# Working Through a Nanobody Interface on an HPr-Family Protein

Target, an HPr family phosphocarrier protein from an Oscillospiraceae bacterium (possibly one domain of it): MTIRFASVNDIKEFVSIATVQPFSIRVDDGEHCVNATSFMEMCTLDFRKPLAVDAGSAENEAQLALAAQNYIAS

Starting binder, a nanobody: QVQLQESGGGLVQAGGSLRLSCAVSGIEVELYGMYWYRQAPGKQRELVAIILPDGEILYADSAKGRFTISRDNTKNTVYLQMDNLKPEDTAVYYCNAKNMDGDYWGQGTQVTVSS

Here is the predicted structure of the unmutated complex.
């Protein structure tokens, strides 16, 4: 799935959502792939672009999409 | 035109201190996340510190307890105070301003720490 942020507060909320998930989540801006549970790493991404999310499986991605639906880019 | 100009680098002995400055024009530093990165020869660029628009500060593990980032909004300038320097801190240090709309870089300043 693909996500986008409009503010730093959006990034903080997404990190909080990712932190409570029982699986690993990585976010990729095309140059860097970072741990979604690290706010500092997430801050290094290029927020001008939609960001690719890897949750390890389609089941994990569906669970994450429900929790993070406010950030899903179409 | 957006410009970021780093200064304050140089040669210093281990255990010494340096203060880096990033003078910014064309944008207001308080509206951006302000970052310090460094890149040693043959290594990937690594994050050192961040100061966010709301004033929240984050440090990489390598910088904690030794480096201090600060911002002076009236001078439109960001600083990196580096204390207890080690040869491993030798790198080009870059200032970066980033938000959801822009991403701007300085040209870097060389810091060399001798043993």
């Amino acid at each position: 799935m693909t996500i986008r942020f409009a503010s730093v507060n959006d990034i903080k909320e997404f990190v909080s959502i990712a932190t409570v998930q029982p699986f690993s989540i990585r976010v990729d801006d095309g140059e860097h792939c970072v741990n979604a549970t690290s706010f500092m790493e997430m801050c290094t991404l290029d927020f001008r672009k939609p960001l690719a999310v890897d949750a390890g499986s389609a089941e994990n991605e569906a669970q994450l999409a429900l929790a993070a639906q406010n950030y899903i880019a179409s | 035109q957006v410009q970021l100009q780093e200064s304050g680098g140089g040669l210093v002995q281990a255990g010494g201190s340096l203060r880096l400055s990033c003078a910014v024009s064309g944008i207001e530093v308080e509206l951006y996340g302000m970052y310090w990165y460094r890149q040693a020869p043959g290594k990937q660029r690594e994050l050192v510190a961040i100061i966010l628009p709301d004033g929240e500060i984050l440090y990489a593990d390598s910088a904690k307890g030794r480096f201090t980032i600060s911002r002076d909004n009236t001078k439109n300038t960001v600083y990196l105070q580096m204390d207890n320097l080690k040869p491993e801190d030798t790198a080009v240090y870059y200032c970066n301003a980033k938000n959801m709309d822009g991403d701007y870089w300085g040209q870097g300043t060389q810091v060399t720490v001798s043993s």

Residues are numbered sequentially along each chain, not by an antibody scheme. Every structure here is modelled, and every statement about binding is a prediction resting on a computed score for the interface, not a measurement.

The site on the target combines two helical stretches with nearby loops. Val8, Ile11 and Lys12 lie on one helix; Phe39, Met40, Cys43 and Thr44 lie on another. Phe5, Ala6 and Ser7 form one loop, and Leu45, Asp46, Phe47 and Arg48 another, with His32 on a strand. The surface is largely apolar, with charge at Lys12, Asp46 and Arg48.

In the starting binder, CDR3 residue Met100 sits among Phe5, Ala6, Ser7, Ile11 and Phe47. Lys98, also in CDR3, hydrogen-bonds through its side chain to the backbone of Cys43, Thr44 and Leu45. Tyr35 in CDR1 meets Cys43. In CDR2, Leu52 and Leu58 cover Phe39, Leu58 and Ile50 reach Met40, and Asp54 and Glu56 form salt bridges with Lys12. Framework Leu47 also touches Met40.

## 1. p.Leu58Met

Is the p.Leu58Met candidate predicted to bind the target more tightly than the working design, here the starting binder?

No, about as tightly, so the working design stays as it is. Leu58 rests against the target's Phe39 and Met40, and Met58 keeps both contacts. The likely reason for the tie is that one flexible apolar side chain replaces another of similar size.

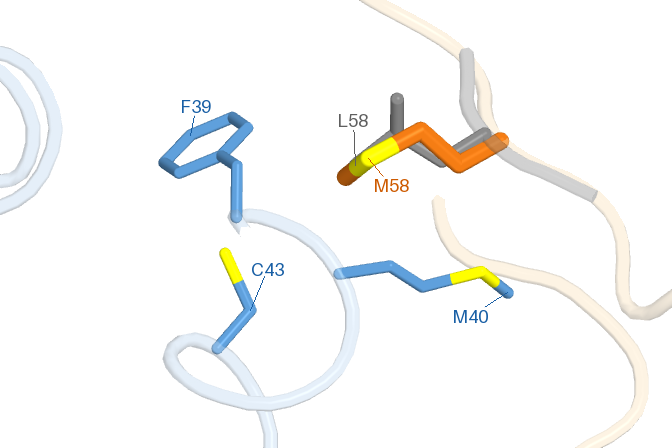
Close-up of p.Leu58Met, with the old side chain gray, the new one orange and the target's Phe39, Met40 and Cys43 blue. Each close-up shows one of several predicted models, with close polar atoms joined by dashes; the text goes by what most predictions agree on, which may be fewer bonds.

## 2. p.Met100Leu

Does p.Met100Leu reduce the binder's predicted affinity for the target?

Yes, it reduces it, and Met100 is kept. Met100 touches five target residues: Phe5, Ala6, Ser7, Ile11 and Phe47. Leu100 holds on to only Ala6 and Phe47, and Lys98 loses its hydrogen bond to the backbone of Cys43. Leucine is apolar too, so the shortfall is probably one of reach.

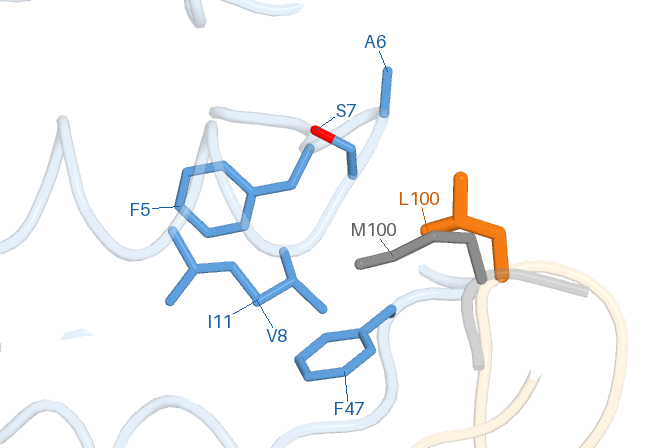
Close-up of p.Met100Leu beside the target's Phe5, Ala6, Ser7, Val8, Ile11 and Phe47.

## 3. p.Leu52Lys with p.Leu58Ile

I am working through a panel of designs and would really appreciate your view: do p.Leu52Lys and p.Leu58Ile together make the binder stick better to the target?

No, predicted binding becomes much worse, and both leucines stay. Leu52 covers the target's Phe39, while Leu58 spans Phe39 and Met40. Neither replacement is placed reliably by the model, so new contacts cannot explain the drop. A charged lysine facing an aromatic ring is a plausible cause, but the two mutations are not separated here.

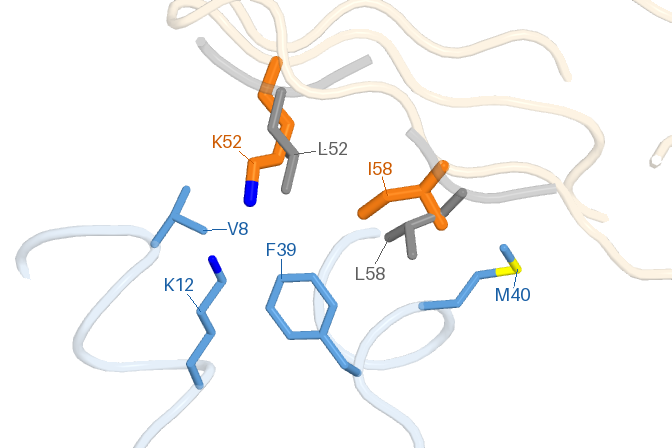
Close-up of p.Leu52Lys and p.Leu58Ile near the target's Val8, Lys12, Phe39 and Met40.

## 4. p.Asp103Leu

Is binding predicted to be impaired by p.Asp103Leu?

Not at all; it is predicted to be enhanced, and Leu103 joins the working design. Asp103, in CDR3, only grazes the target's Arg48. Leu103 settles against both Asp46 and Arg48. The gain probably comes from this added side-chain contact at the edge of the site.

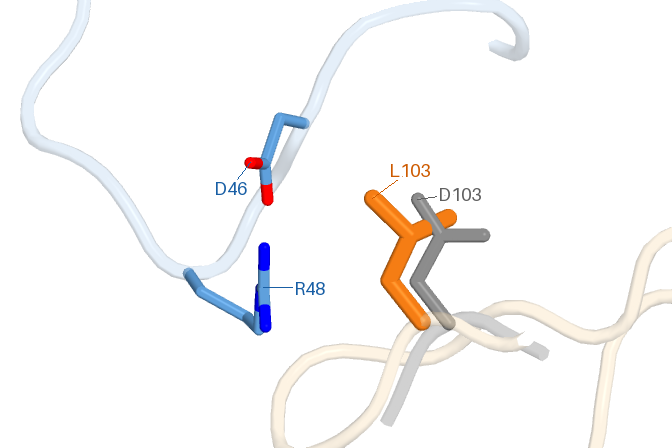
Close-up of p.Asp103Leu beside the target's Asp46 and Arg48.

## 5. p.Tyr35Leu with p.Leu103Arg

Is the candidate carrying p.Tyr35Leu and p.Leu103Arg predicted to bind the target more tightly than the working design does?

No, far less tightly, so Tyr35 and Leu103 remain. Tyr35 both touches Cys43 and hydrogen-bonds to its backbone; Leu103 lies against Asp46 and Arg48. The model gives no dependable position for either new side chain. Arg103 may be repelled by the target's Arg48, though the pair leaves the blame undivided.

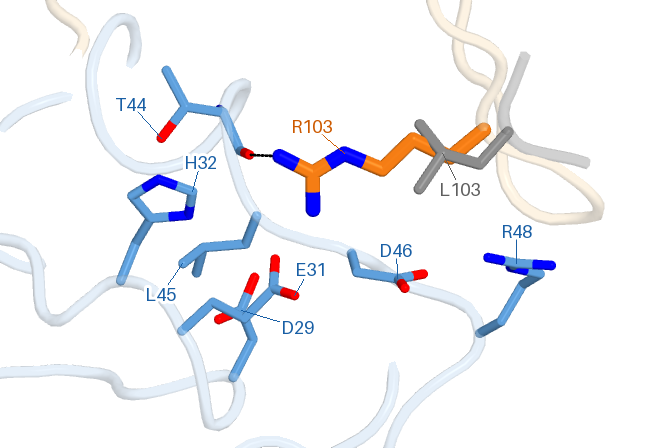
Close-up of p.Leu103Arg near the target's Asp29, Glu31, His32, Thr44, Leu45, Asp46 and Arg48.

## 6. p.Glu56Arg with p.Tyr59His

Do p.Glu56Arg and p.Tyr59His reduce the binder's predicted affinity for the target?

Yes, by a large margin, and neither is carried forward. Glu56 forms a salt bridge with the target's Lys12. Arg56 instead brings a second positive charge close to that lysine, although it also leans on Phe39, and the neighboring Asp54 loses its own salt bridge with Lys12. Residue 59 makes only marginal contact with Met40 before and after. Charge repulsion at Lys12 is the likeliest reason, but this candidate alone cannot prove it.

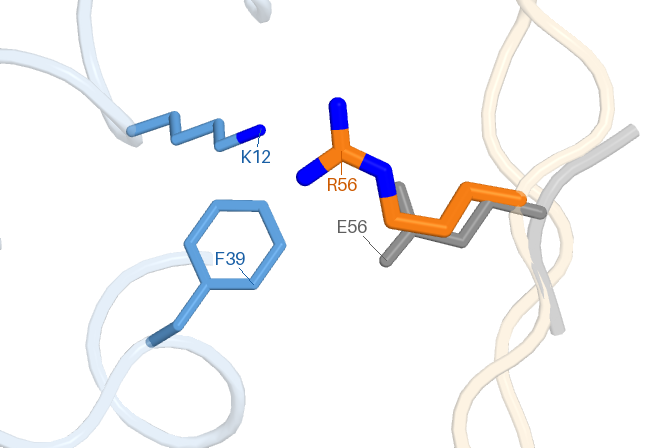
Close-up of p.Glu56Arg beside the target's Lys12 and Phe39.

## 7. p.Asn99Trp with p.Leu103Trp

Another pair from the panel, and again your view would help: do p.Asn99Trp and p.Leu103Trp make the binder stick better to the target?

No, predicted binding is much worse, and the working design is unchanged. Asn99 makes slight contact with Phe47 and Arg48, while Leu103 rests on Asp46 and Arg48. Where the two tryptophans go is uncertain, so their contacts offer no explanation. Two such bulky rings may simply be hard to fit into one short loop.

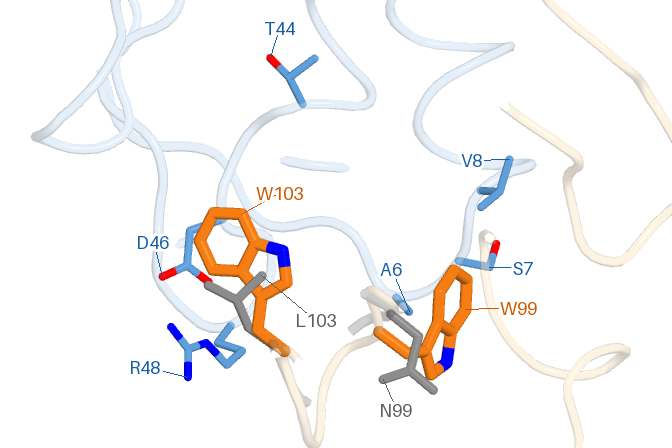
Close-up of p.Asn99Trp and p.Leu103Trp near the target's Ala6, Ser7, Val8, Thr44, Asp46 and Arg48.

## 8. p.Tyr35Ile with p.Leu58Phe

Is binding predicted to be impaired by p.Tyr35Ile and p.Leu58Phe together?

Yes, impaired, so both original residues stay. Ile35 loses the hydrogen bond to the backbone of Cys43 and keeps only a trace of contact there. Phe58 still covers Phe39 but gives up Met40. Nearby residues shift to new partners: Ile50 meets Cys43, Leu52 meets Lys12 and Pro53 meets Val8. These apparently do not make up for the losses, and the shares of the two mutations are unknown.

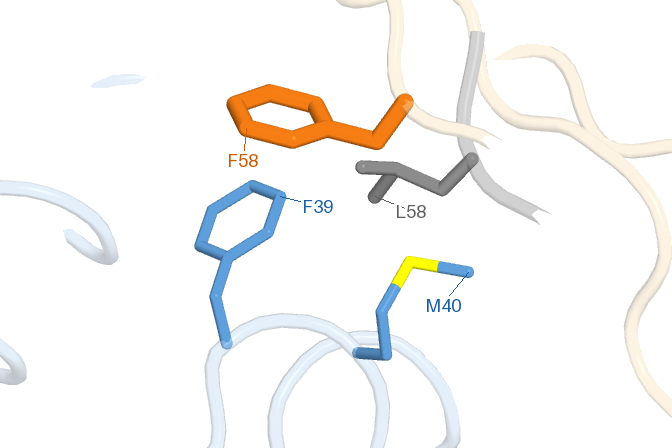
Close-up of p.Leu58Phe beside the target's Phe39 and Met40.

## 9. p.Tyr35Ile

Is the p.Tyr35Ile candidate, with Leu58 intact, predicted to bind the target more tightly than the working design does?

No, far less tightly, and Tyr35 is retained. The hydrogen bond to Cys43 goes, along with most of the contact, and Ile50 trades Met40 for Cys43. Leu52 and Pro53 make the same new contacts as in the previous candidate. Losing polar and packing contacts together is the probable cause. Since the previous pair falls less far, Phe58 may partly offset Ile35, a tentative reading.

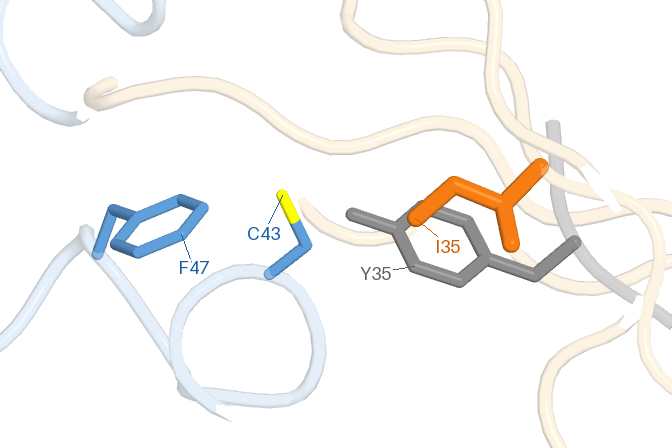
Close-up of p.Tyr35Ile beside the target's Cys43 and Phe47.

## 10. p.Leu52Val with p.Leu103Gly

Do p.Leu52Val and p.Leu103Gly reduce the binder's predicted affinity for the target?

Yes, sharply, and both leucines are kept. Leu52 covers Phe39 and Leu103 touches Asp46 and Arg48. The modelled placement of the new residues is too uncertain to read contacts from. Still, valine is smaller than leucine and glycine has no side chain, so lost apolar surface is a reasonable guess, with the split between positions unresolved.

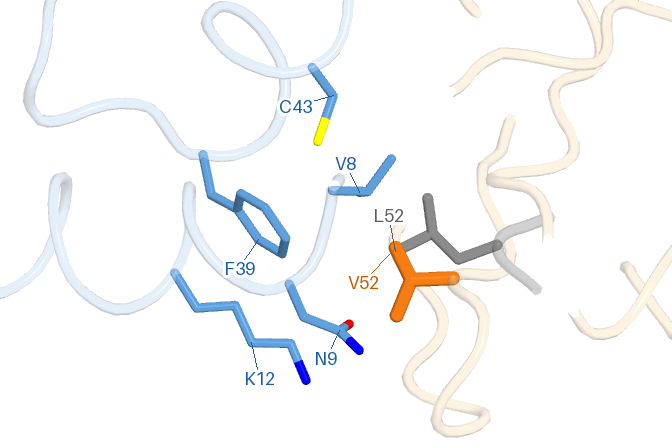
Close-up of p.Leu52Val near the target's Val8, Asn9, Lys12, Phe39 and Cys43.

## 11. p.Leu58Met, with Leu103 in place

The first mutation returns, now in a working design that carries Leu103, and your view is welcome once more: does p.Leu58Met make the binder stick better to the target?

No, predicted binding stays roughly where it was, and Leu58 stays too. Met58 again reaches both Phe39 and Met40. The similarity of the two side chains seems to matter in the same way in either background.

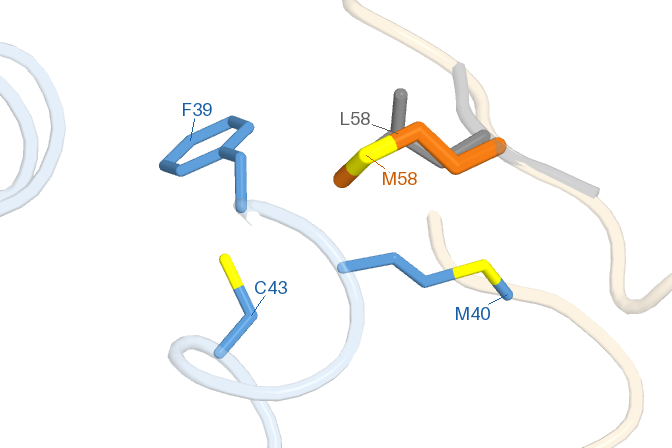
Close-up of p.Leu58Met beside the target's Phe39, Met40 and Cys43.

## 12. p.Gly33Met with p.Met100Phe

Is binding predicted to be impaired by p.Gly33Met and p.Met100Phe?

Not at all; it is predicted to be enhanced, and both mutations enter the working design. Gly33, in CDR1, has no lasting contact with the target, whereas Met33 reaches Val8 and Phe47. Phe100 keeps all five of Met100's partners and adds Val8. Asp54 loses its salt bridge with Lys12, yet the prediction still improves. More apolar contact around Val8 probably helps, but the two mutations share the credit.

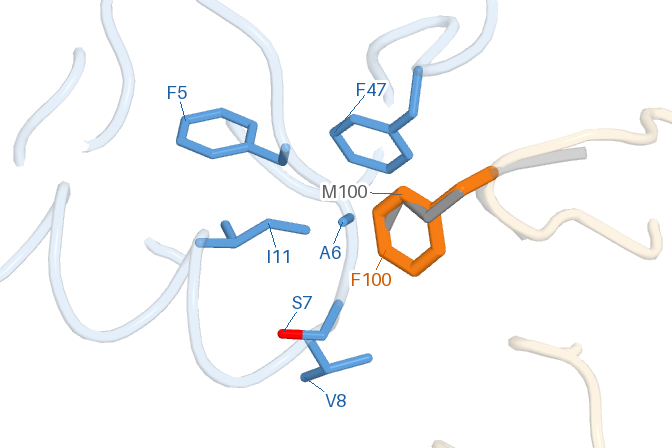
Close-up of p.Met100Phe beside the target's Phe5, Ala6, Ser7, Val8, Ile11 and Phe47.

## 13. p.Tyr35Leu with p.Leu103His

Is the candidate with p.Tyr35Leu and p.Leu103His predicted to bind the target more tightly than the working design does?

No, about as tightly, so neither is adopted. Leu35 loses the hydrogen bond and nearly all contact with Cys43. His103 keeps Leu103's contacts with Asp46 and Arg48. Lys98 lets go of Leu45's side chain, while Met33 now touches Cys43. That new contact may compensate for what Tyr35 gave.

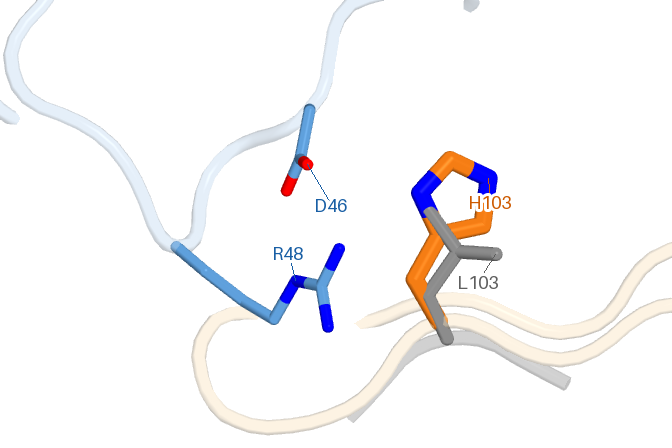
Close-up of p.Leu103His beside the target's Asp46 and Arg48.

## 14. p.Tyr35Phe with p.Gly102Trp

Do p.Tyr35Phe and p.Gly102Trp reduce the binder's predicted affinity for the target?

No, they raise it, and both are carried forward. Phe35 gives up the hydrogen bond to Cys43 but still rests against that residue. Trp102 only brushes Arg48, much as Gly102 does, and Lys98 loses its contact with Leu45's side chain. The listed contacts do not account for the gain, nor show which mutation supplies it. They do suggest that the tyrosine's hydroxyl is dispensable here.

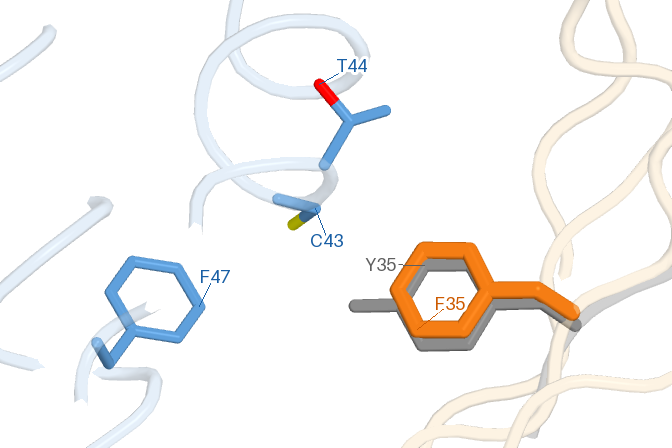
Close-up of p.Tyr35Phe beside the target's Cys43, Thr44 and Phe47.

## 15. p.Lys98Phe

One more on which your view would help: does p.Lys98Phe make the binder stick better to the target?

No, it makes predicted binding much worse, and Lys98 stays. Its side chain hydrogen-bonds to the backbone of Cys43, Thr44 and Leu45 and also touches Phe47. Phe98 touches Phe47 and Arg48, but its side chain cannot form those hydrogen bonds, which is the likely reason for the fall. Leu103 also loses Asp46.

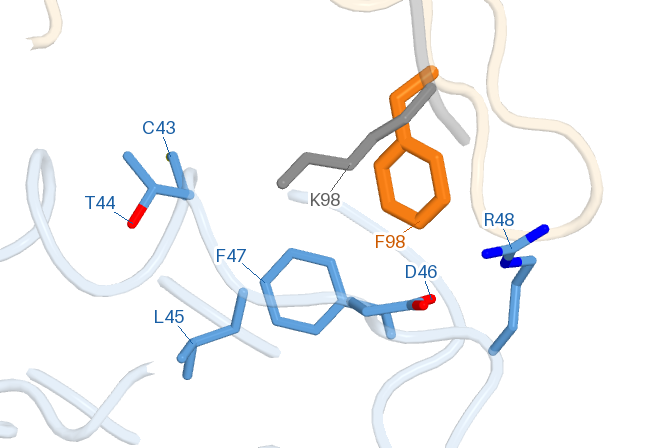
Close-up of p.Lys98Phe near the target's Cys43, Thr44, Leu45, Asp46, Phe47 and Arg48.

## 16. p.Tyr59Arg

Is binding predicted to be impaired by p.Tyr59Arg?

No, it is preserved at about the same level, and Tyr59 is kept. This CDR2 residue has only fleeting contact with Met40, and so does Arg59. With so little at stake there, even a change of charge seems to matter little.

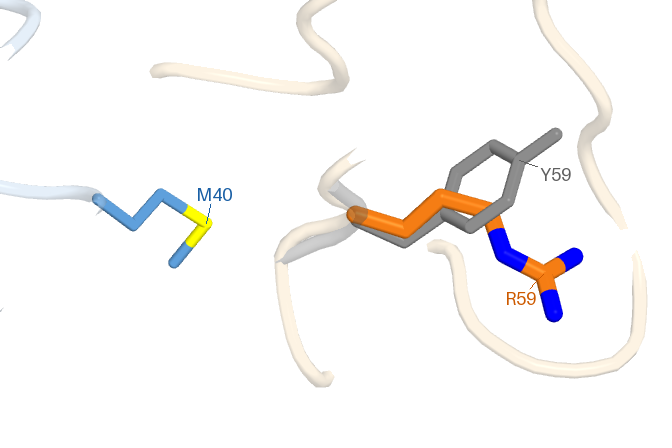
Close-up of p.Tyr59Arg beside the target's Met40.

## The design that results

The best design carries p.Gly33Met, p.Tyr35Phe, p.Met100Phe, p.Gly102Trp and p.Asp103Leu, and is predicted to bind far better than the starting binder.

Final binder: QVQLQESGGGLVQAGGSLRLSCAVSGIEVELYMMFWYRQAPGKQRELVAIILPDGEILYADSAKGRFTISRDNTKNTVYLQMDNLKPEDTAVYYCNAKNFDWLYWGQGTQVTVSS

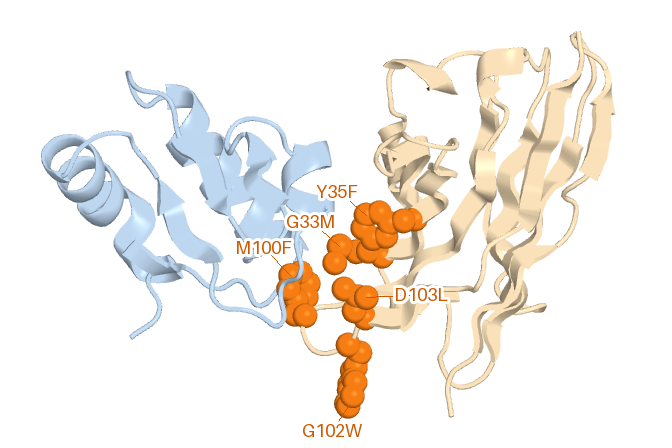
The whole final complex, with the target pale blue, the binder pale orange and the side chains that differ from the start shown as orange spheres.

## What this target wants from a binder

The predictions favor a large apolar side chain at position 100, set among Phe5, Ala6, Ser7, Val8, Ile11 and Phe47. Leucine does worse than methionine there; phenylalanine is in the better design, though it arrives with Met33, which adds contacts to Val8 and Phe47.

They favor keeping lysine at 98, where its side chain holds the backbone of Cys43, Thr44 and Leu45. An aromatic ring does not replace it.

At 35, an aromatic residue touching Cys43 looks best. Isoleucine is costly, while leucine is tolerated in one pairing after Met33 is present. Phenylalanine's success is shared with Trp102, whose own value is untested.

Over Phe39 and Met40, leucine or methionine suits 58. Leucine at 52 is the safer choice, since lysine and valine both appear in much weaker candidates, though never alone. Leu47 adds contact with Met40 and is never varied.

At 103, leucine improves on aspartate beside Asp46 and Arg48, and histidine is tolerated in a pair. Arginine, tryptophan and glycine appear only in poor pairs, so caution is all they justify.

Near Lys12, the predictions favor an acid at 56 and advise against a positive charge. Since arginine at 59 is harmless in the later design, Arg56 is the likelier culprit in the earlier pair. Asp54's salt bridge seems less essential, because the design improves without it.